# Tuning a nanobody against MraZ

The target was MraZ, a bacterial transcriptional regulator, and the binder was a nanobody.

Target sequence: MFIGEYQHNIDPKKRLALPSKFRKELGNKVVVTRGLDKCLFVYPAKIWKELAEKLGTLPMGESTTRSFVRLMLAGAVEGDMDSQGRVLLPEYLKEYAGLDKNVTVAGLFNRLEIWDEKKWNTYKTKAEENTDEIAEQLGKLGIY

Starting nanobody: EVQLVESGGGLVQAGGSLRLSCVASGIIFSNFLMAWYRQPPGNERDWVATIIGDSINYADSVKGRFTVSRDNAKNTLYLQMNSLEPEDTATYYCWDFDTIIWGQGTLVTVSS

In silico complex, binder last:
Amino acid sequence: MFIGEYQHNIDPKKRLALPSKFRKELGNKVVVTRGLDKCLFVYPAKIWKELAEKLGTLPMGESTTRSFVRLMLAGAVEGDMDSQGRVLLPEYLKEYAGLDKNVTVAGLFNRLEIWDEKKWNTYKTKAEENTDEIAEQLGKLGIY
Amino acid sequence: EVQLVESGGGLVQAGGSLRLSCVASGIIFSNFLMAWYRQPPGNERDWVATIIGDSINYADSVKGRFTVSRDNAKNTLYLQMNSLEPEDTATYYCWDFDTIIWGQGTLVTVSS
């Protein structure tokens, strides 16, 4: 389970160190792909395999379904974390998510999300303004 | 913990109707991609319907009889099942893009 947000930087070699707190749960191999809302998703390879298998069962005859499956599966790159917990971010993924040097890595239960830091701060500000709605949803789940 | 909870199943006569509900227990980050699947007794899970954004698609076997709708304020996905046939007997599962684990499902039994 991944929880919390961390501010990090993409280095000149296009690598991003993932939070050390998450590295054991991520394992040695991760998958990075396009996320919703112009961010990147990062999955442990085991979780990605389960998701990819489910995505592969979706009907490909409908153009919206076909476009979504192509976006997620064809854009995915499997990568090894190096000894410093860094993963390579391909340029096409950085461009998709509008990533600059400063990023936020957010833990979202079964995945991480990589956001441009400014976009994340805007999102976070809106979420804090709507705290009552968020607390109500969490109460339904017994989270707090 | 995050999970999807299906309800609304039961025993119904052929030709009858049921409405299934799937409530997202937890934080739902997108509601962008959700689906209904079913598992007939002794068989593998089969795709029933998918909602992606505003686009809804159905398996040929249920087109015209089943309708998907969504209430984003309640984080609830619905499956309205009309003109039920014995072949629709199955455990029905919902699936959300953000939820990897399958729930226990809700059993629908259609008697002839």

The site on MraZ combined a hydrophobic patch (Leu36, Phe41, Leu51, Phe68, Met72), a loop from Leu58 to Glu62, and a polar edge at Asn110 and Arg111. Numbering is sequential along each chain, without an antibody scheme.

Every structure and effect on binding described here came from computation, not experiment. Each mutant was compared with the parent sequence, the best design up to that point.

## Mutant 1

Leu33→Thr (CDR1) and Ser55→Phe (CDR2) replaced residues touching MraZ Phe68 and Thr64, respectively. The modelled interaction got weaker. No reliable pose emerged, leaving the cause unclear.

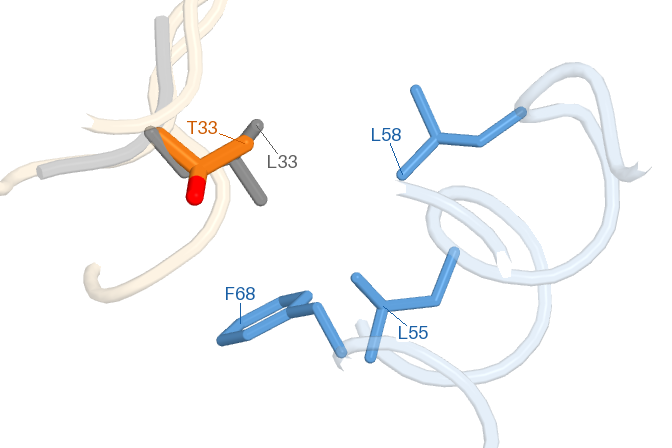
Leu33→Thr near MraZ Leu55, Leu58 and Phe68, with the old side chain gray, the new one orange and target residues blue. Here and below, any dashes link polar atoms that lie close in one sampled model; a bond that most other predictions lack is treated as absent in the text.

## Mutant 2

Ile52→His and Asn57→Tyr (CDR2) accompanied Trp95→Asp (CDR3). Ile52 had touched MraZ Thr64 and Thr65, Asn57 had hydrogen-bonded to its Glu62, and Trp95 had covered its Leu51 and Lys54. This was a poorer predicted binder, with uncertain placement. Trading a large ring for a charge beside leucine may have contributed.

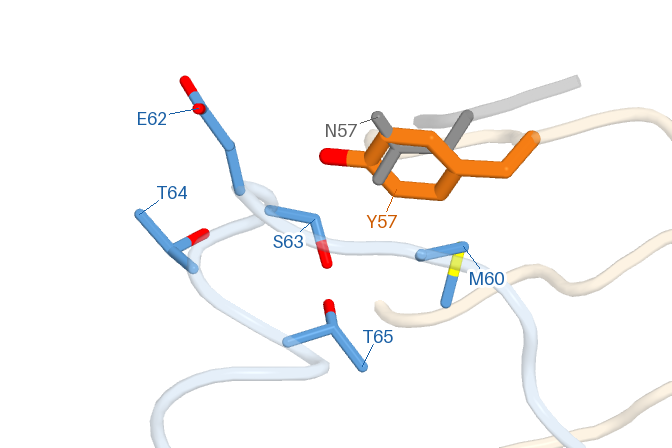
Asn57→Tyr near MraZ Glu62, Thr64 and Thr65.

## Mutant 3

Phe32→Met (CDR1) replaced a ring lying against MraZ Leu36 and Phe68, while Asp98→Ala (CDR3) replaced the salt-bridge partner of its Arg111. The pair was predicted to be deleterious. The pose was unresolved, and either loss could have mattered.

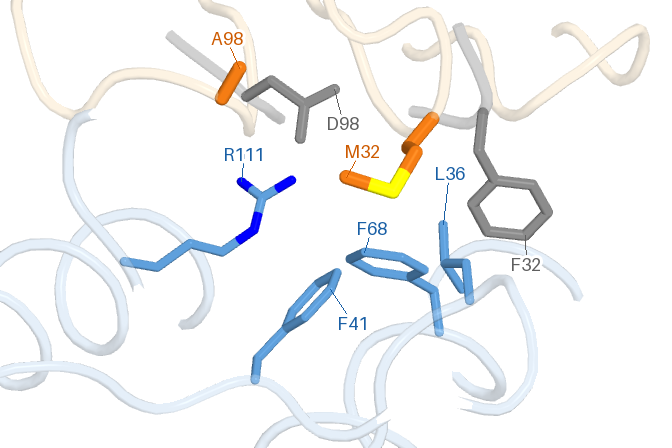
Asp98→Ala and Phe32→Met near MraZ Leu36, Phe68 and Arg111.

## Mutant 4

Phe97→Tyr added a hydroxyl to the CDR3 ring nestled among MraZ Phe41, Leu51, Phe68 and Met72. The mutant was predicted to bind more weakly and could not be placed with confidence. This greasy pocket probably accommodated a polar group poorly.

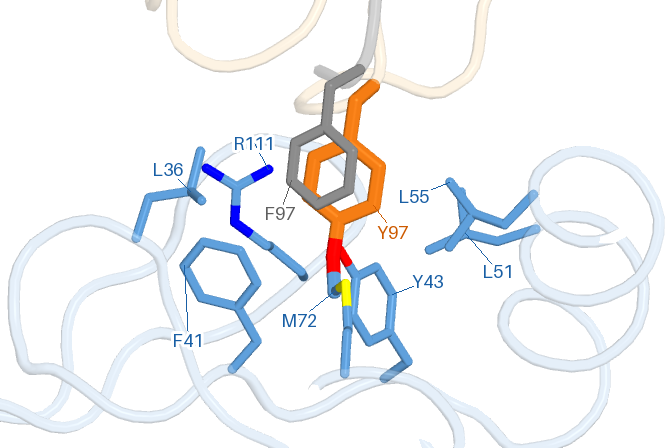
Phe97→Tyr near MraZ Phe41, Leu51 and Met72.

## Mutant 5

Ile52→Asp changed the residue against MraZ Thr64 and Thr65, and Thr99→Ile changed a CDR3 residue that only grazed its Lys54. The modelled interaction got much stronger, and this became the parent sequence.

In a shifted pose, Asp52 touched MraZ Thr65 and Ile99 made a backbone hydrogen bond with its Asn110. Nanobody Phe32 gained the target's Thr65 and Val69, while Leu33 exchanged Phe68 for Leu58. The benefit may have come from this reseating, which either mutation could have driven.

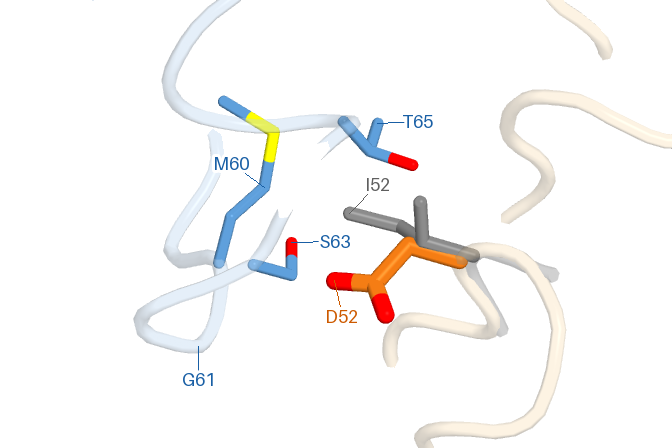
Ile52→Asp near MraZ Met60, Gly61 and Thr65.

## Mutant 6

Phe32→His and Phe97→Ile altered two interface rings. The first had touched MraZ Leu36, Thr65, Phe68 and Val69, the second its Phe41, Leu51, Leu55 and Met72. The mutant came out far behind in the prediction, without a dependable pose. More polar or smaller side chains probably covered the patch less well.

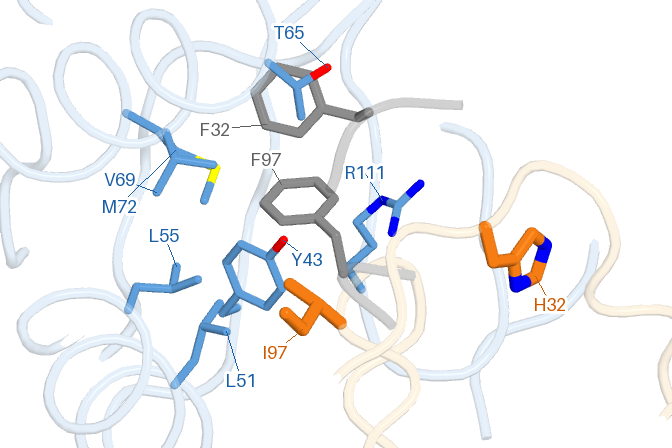
Phe97→Ile and Phe32→His near MraZ Leu51, Val69 and Met72.

## Mutant 7

Phe32→Leu removed the ring beside MraZ Phe68, Leu33→Lys changed a contact with its Leu58 and Met60, and Asn57→Leu replaced a residue skimming its Met60 and Gly61. Predicted binding was much weaker. The nanobody sat differently, with Leu32 and Lys33 making no lasting contact and Leu57 just brushing MraZ Thr64. CDR1 had apparently lost its hydrophobic foothold.

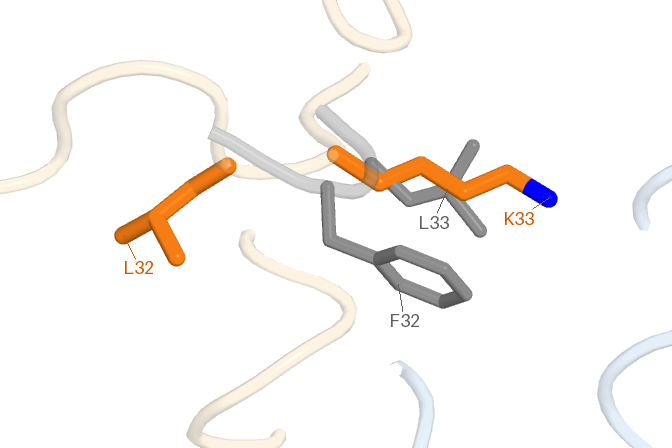
Phe32→Leu and Leu33→Lys, with no target residue near enough to draw.

## Mutant 8

Ile100→Val shortened a CDR3 side chain resting on MraZ Leu51. The mutation was predicted to be beneficial and entered the parent sequence. Val100 touched the target's Ile47 and Glu50 as well as Leu51, and nanobody Ser55 reached its Gly61. The smaller residue perhaps settled more closely against the helix.

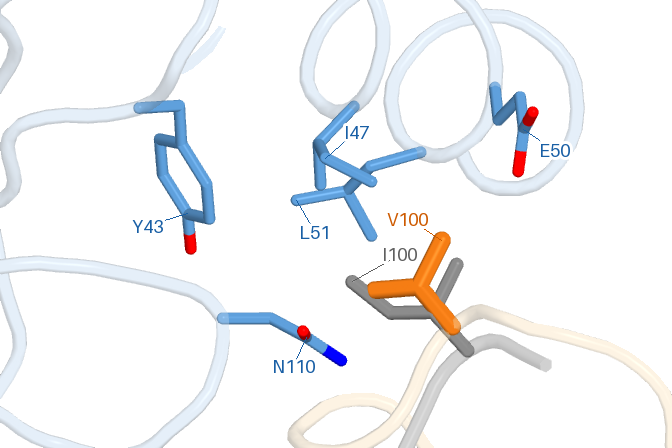
Ile100→Val near MraZ Ile47, Glu50 and Leu51.

## Mutant 9

Gly26→Ser (CDR1), Asp52→Lys and Asp98→Leu came together. Gly26 had grazed MraZ Phe109, Asp52 had by now hydrogen-bonded to the backbone of its Gly61 and Glu62, and Asp98 had paired with its Arg111. The result was a far poorer predicted binder with no trustworthy pose. Neither lysine nor leucine can accept side-chain hydrogen bonds, a plausible cause.

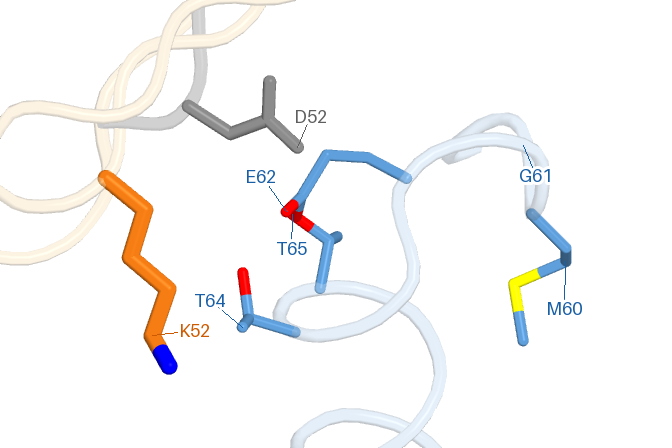
Asp52→Lys near MraZ Gly61, Glu62 and Thr65.

## Mutant 10

Ser30→Pro changed a CDR1 residue with no persistent contact, and Phe97→Tyr revisited the pocket at MraZ Phe41 and Met72. The modelled interaction weakened greatly, and the pose was uncertain. This agreed with tyrosine's effect alone, although proline may also have distorted CDR1.

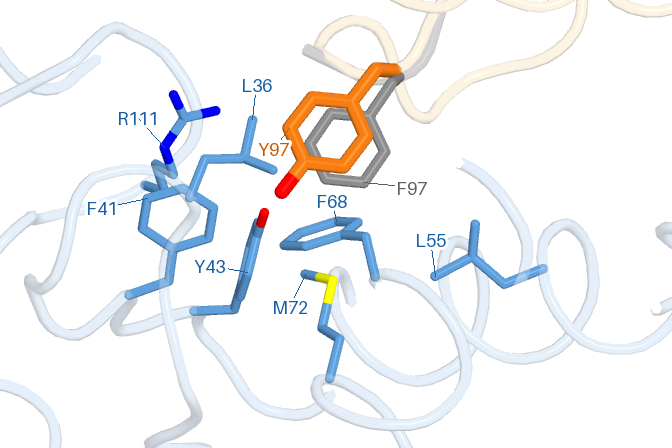
Phe97→Tyr near MraZ Phe41, Leu55 and Met72.

## Mutant 11

Asp52→Glu lengthened the acid at the MraZ Gly61–Glu62 backbone, Asp98→Asn neutralized the partner of its Arg111, and Ile101→Leu reshaped a CDR3 contact with its Ile47. The mutant was predicted to bind more tightly and became the parent sequence.

Glu52 kept the backbone bonds and added one to MraZ Thr65, probably through its longer reach. Asn98 hydrogen-bonded to the target's Arg111 and, through backbone, Asn110, so a salt bridge seemed dispensable. Leu101 added contact with MraZ Glu50, and nanobody Ser55 bonded to its Glu62. No single mutation could be credited.

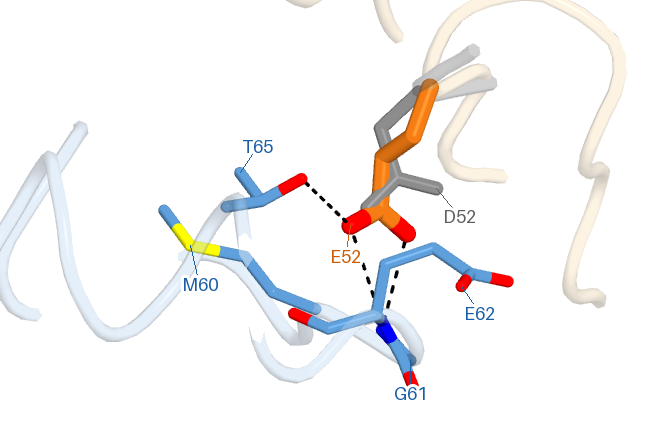
Asp52→Glu near MraZ Gly61, Glu62 and Thr65.

## Mutant 12

Thr50→Ile changed a CDR2 residue that touched MraZ Leu58 and hydrogen-bonded to its Pro59 backbone. Leu101→Tyr enlarged the side chain against its Ile47 and Glu50. Together they were predicted to be strongly deleterious. Ile50 touched both loop residues but lacked the bonding hydroxyl, and Tyr101 kept only Glu50. These losses may have outweighed new hydrogen bonds from nanobody Tyr37.

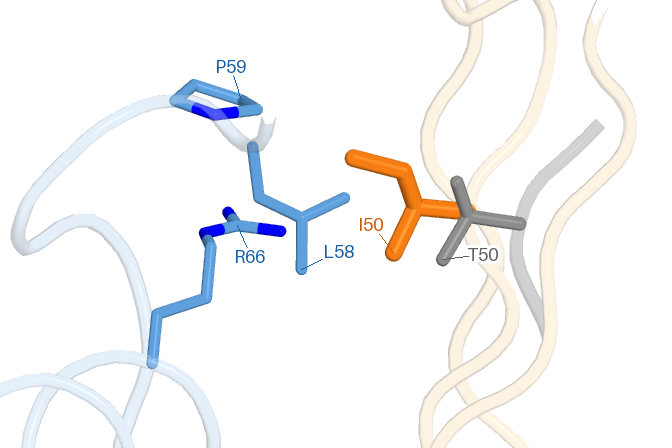
Thr50→Ile near MraZ Leu58, Pro59 and Arg66.

## Mutant 13

Ile28→Phe enlarged a CDR1 contact with MraZ Leu141, while Phe32→Asn replaced the ring against its Leu36, Phe68 and Val69. The mutant fell far behind in the prediction and had no convincing pose. Small, polar asparagine was probably a poor match for those hydrophobic neighbors, though it was not tested alone.

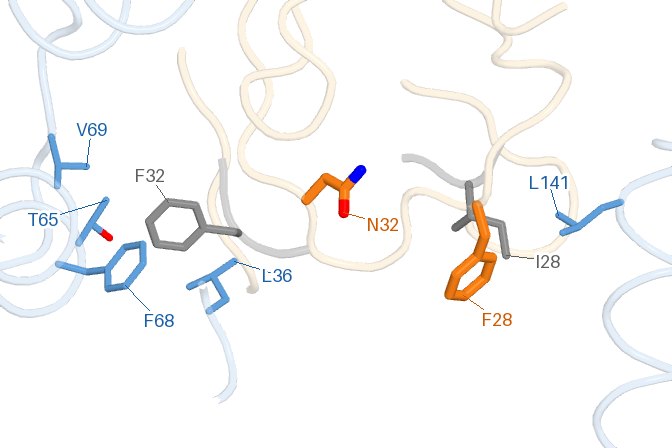
Phe32→Asn and Ile28→Phe near MraZ Leu36, Phe68 and Leu141.

## Mutant 14

Glu52→Ile restored the starting residue where glutamate had bonded to MraZ Thr65 and the Gly61–Glu62 backbone. The modelled interaction got much weaker. Ile52 lay against the target's Thr64, Thr65 and Phe68 in a shifted pose, and nanobody Phe32 lost its Thr65 and Val69 contacts. This lone change suggested that the carboxylate's hydrogen bonds held the whole arrangement in place.

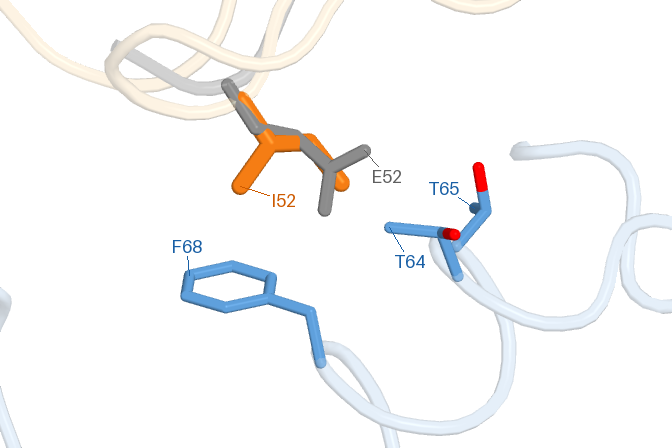
Glu52→Ile near MraZ Thr64, Thr65 and Phe68.

## Mutant 15

Glu52→Ile, at the MraZ Gly61–Glu62 loop, was combined with Ile56→Thr, at a CDR2 position without steady contact, and Leu101→Ile, beside the target's Ile47 and Glu50. Much weaker binding was predicted. The pose moved, with Ile52 against MraZ Thr64 and Phe68, Thr56 still uninvolved and Ile101 only grazing its Lys54. Losing the glutamate was probably explanation enough.

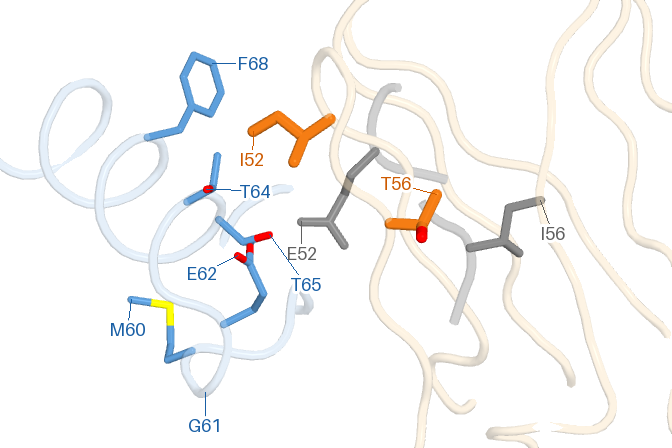
Glu52→Ile and Ile56→Thr near MraZ Glu62, Thr64 and Phe68.

## Mutant 16

Asn98→Asp, Ile99→Ser and Leu101→Ile all lay in CDR3. Asn98 had bonded to MraZ Asn110 and Arg111, Ile99 to Asn110 through backbone, and Leu101 had touched its Ile47 and Glu50. This was a poorer predicted binder. Ser99 kept its backbone bond, but Asp98 had only the Arg111 salt bridge and Ile101 made no steady contact. The restored charge pair apparently could not offset the losses.

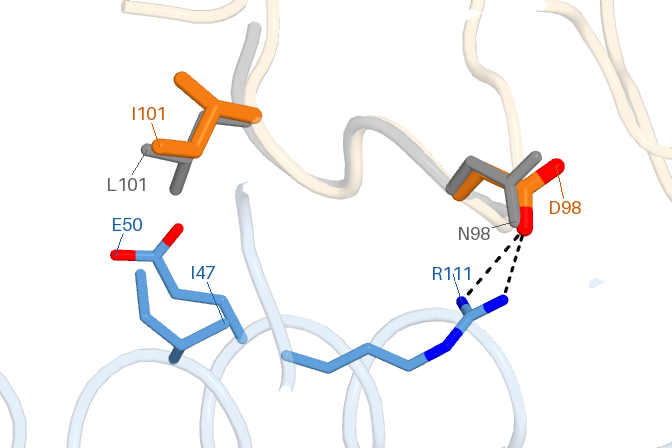
Asn98→Asp and Leu101→Ile near MraZ Ile47, Glu50 and Arg111.

## Mutant 17

Glu52→Leu and Ser55→Thr changed two hydrogen-bond partners of MraZ Glu62, and Asn98→Asp changed the partner of its Arg111. The combination came out far behind in the prediction. In a shifted pose, Leu52 met the target's Leu36 and Phe68, and Thr55 lost contact. Asp98 bonded to MraZ Tyr43, Asn110 and Arg111, but this seemingly could not compensate for releasing the loop.

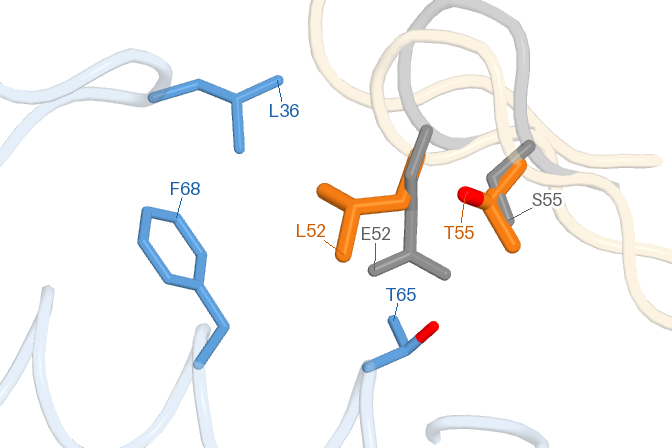
Glu52→Leu and Ser55→Thr near MraZ Leu36, Thr65 and Phe68.

## What the predictions favored

The best design was mutant 11, carrying Ile52→Glu, Asp98→Asn, Thr99→Ile, Ile100→Val and Ile101→Leu. It was predicted to bind far more tightly than the starting nanobody, with a confidently modelled interface.

Final nanobody: EVQLVESGGGLVQAGGSLRLSCVASGIIFSNFLMAWYRQPPGNERDWVATIEGDSINYADSVKGRFTVSRDNAKNTLYLQMNSLEPEDTATYYCWDFNIVLWGQGTLVTVSS

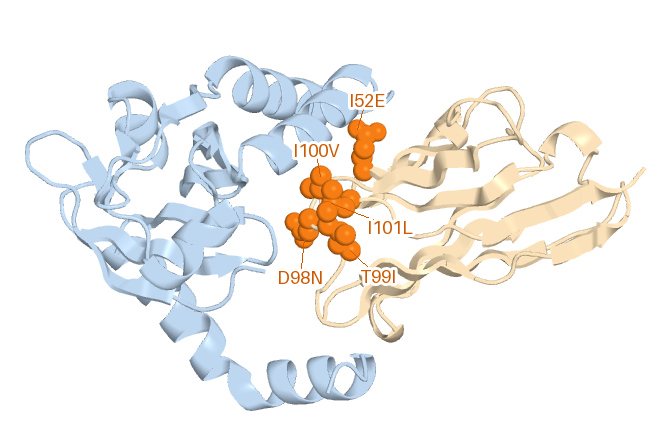
The final complex, with MraZ pale blue, the nanobody pale orange and side chains differing from the start as orange spheres.

The predictions favored a hydrophobic center with hydrogen bonds on either side. Nanobody Phe97 and Phe32 covered the MraZ patch, supported by Leu33 at the target's Leu58 and Trp95 at its Leu51. The evidence was firmer for Phe97, since the others were never changed alone.

On one side, the MraZ loop suited an acid at nanobody position 52, with glutamate in the best design, flanked by the hydroxyls of Thr50 and Ser55. On the other, the target's Asn110 and Arg111 suited a polar residue at 98, where neutral asparagine sufficed, and a backbone bond from 99. Modest aliphatic side chains, Val100 and Leu101, fitted the MraZ helix at Ile47.

The clearest things to avoid were tyrosine at nanobody position 97 and a hydrophobic residue in place of Glu52. With less certainty, the predictions also argued against replacing Phe32, putting lysine at 52 or making position 98 nonpolar.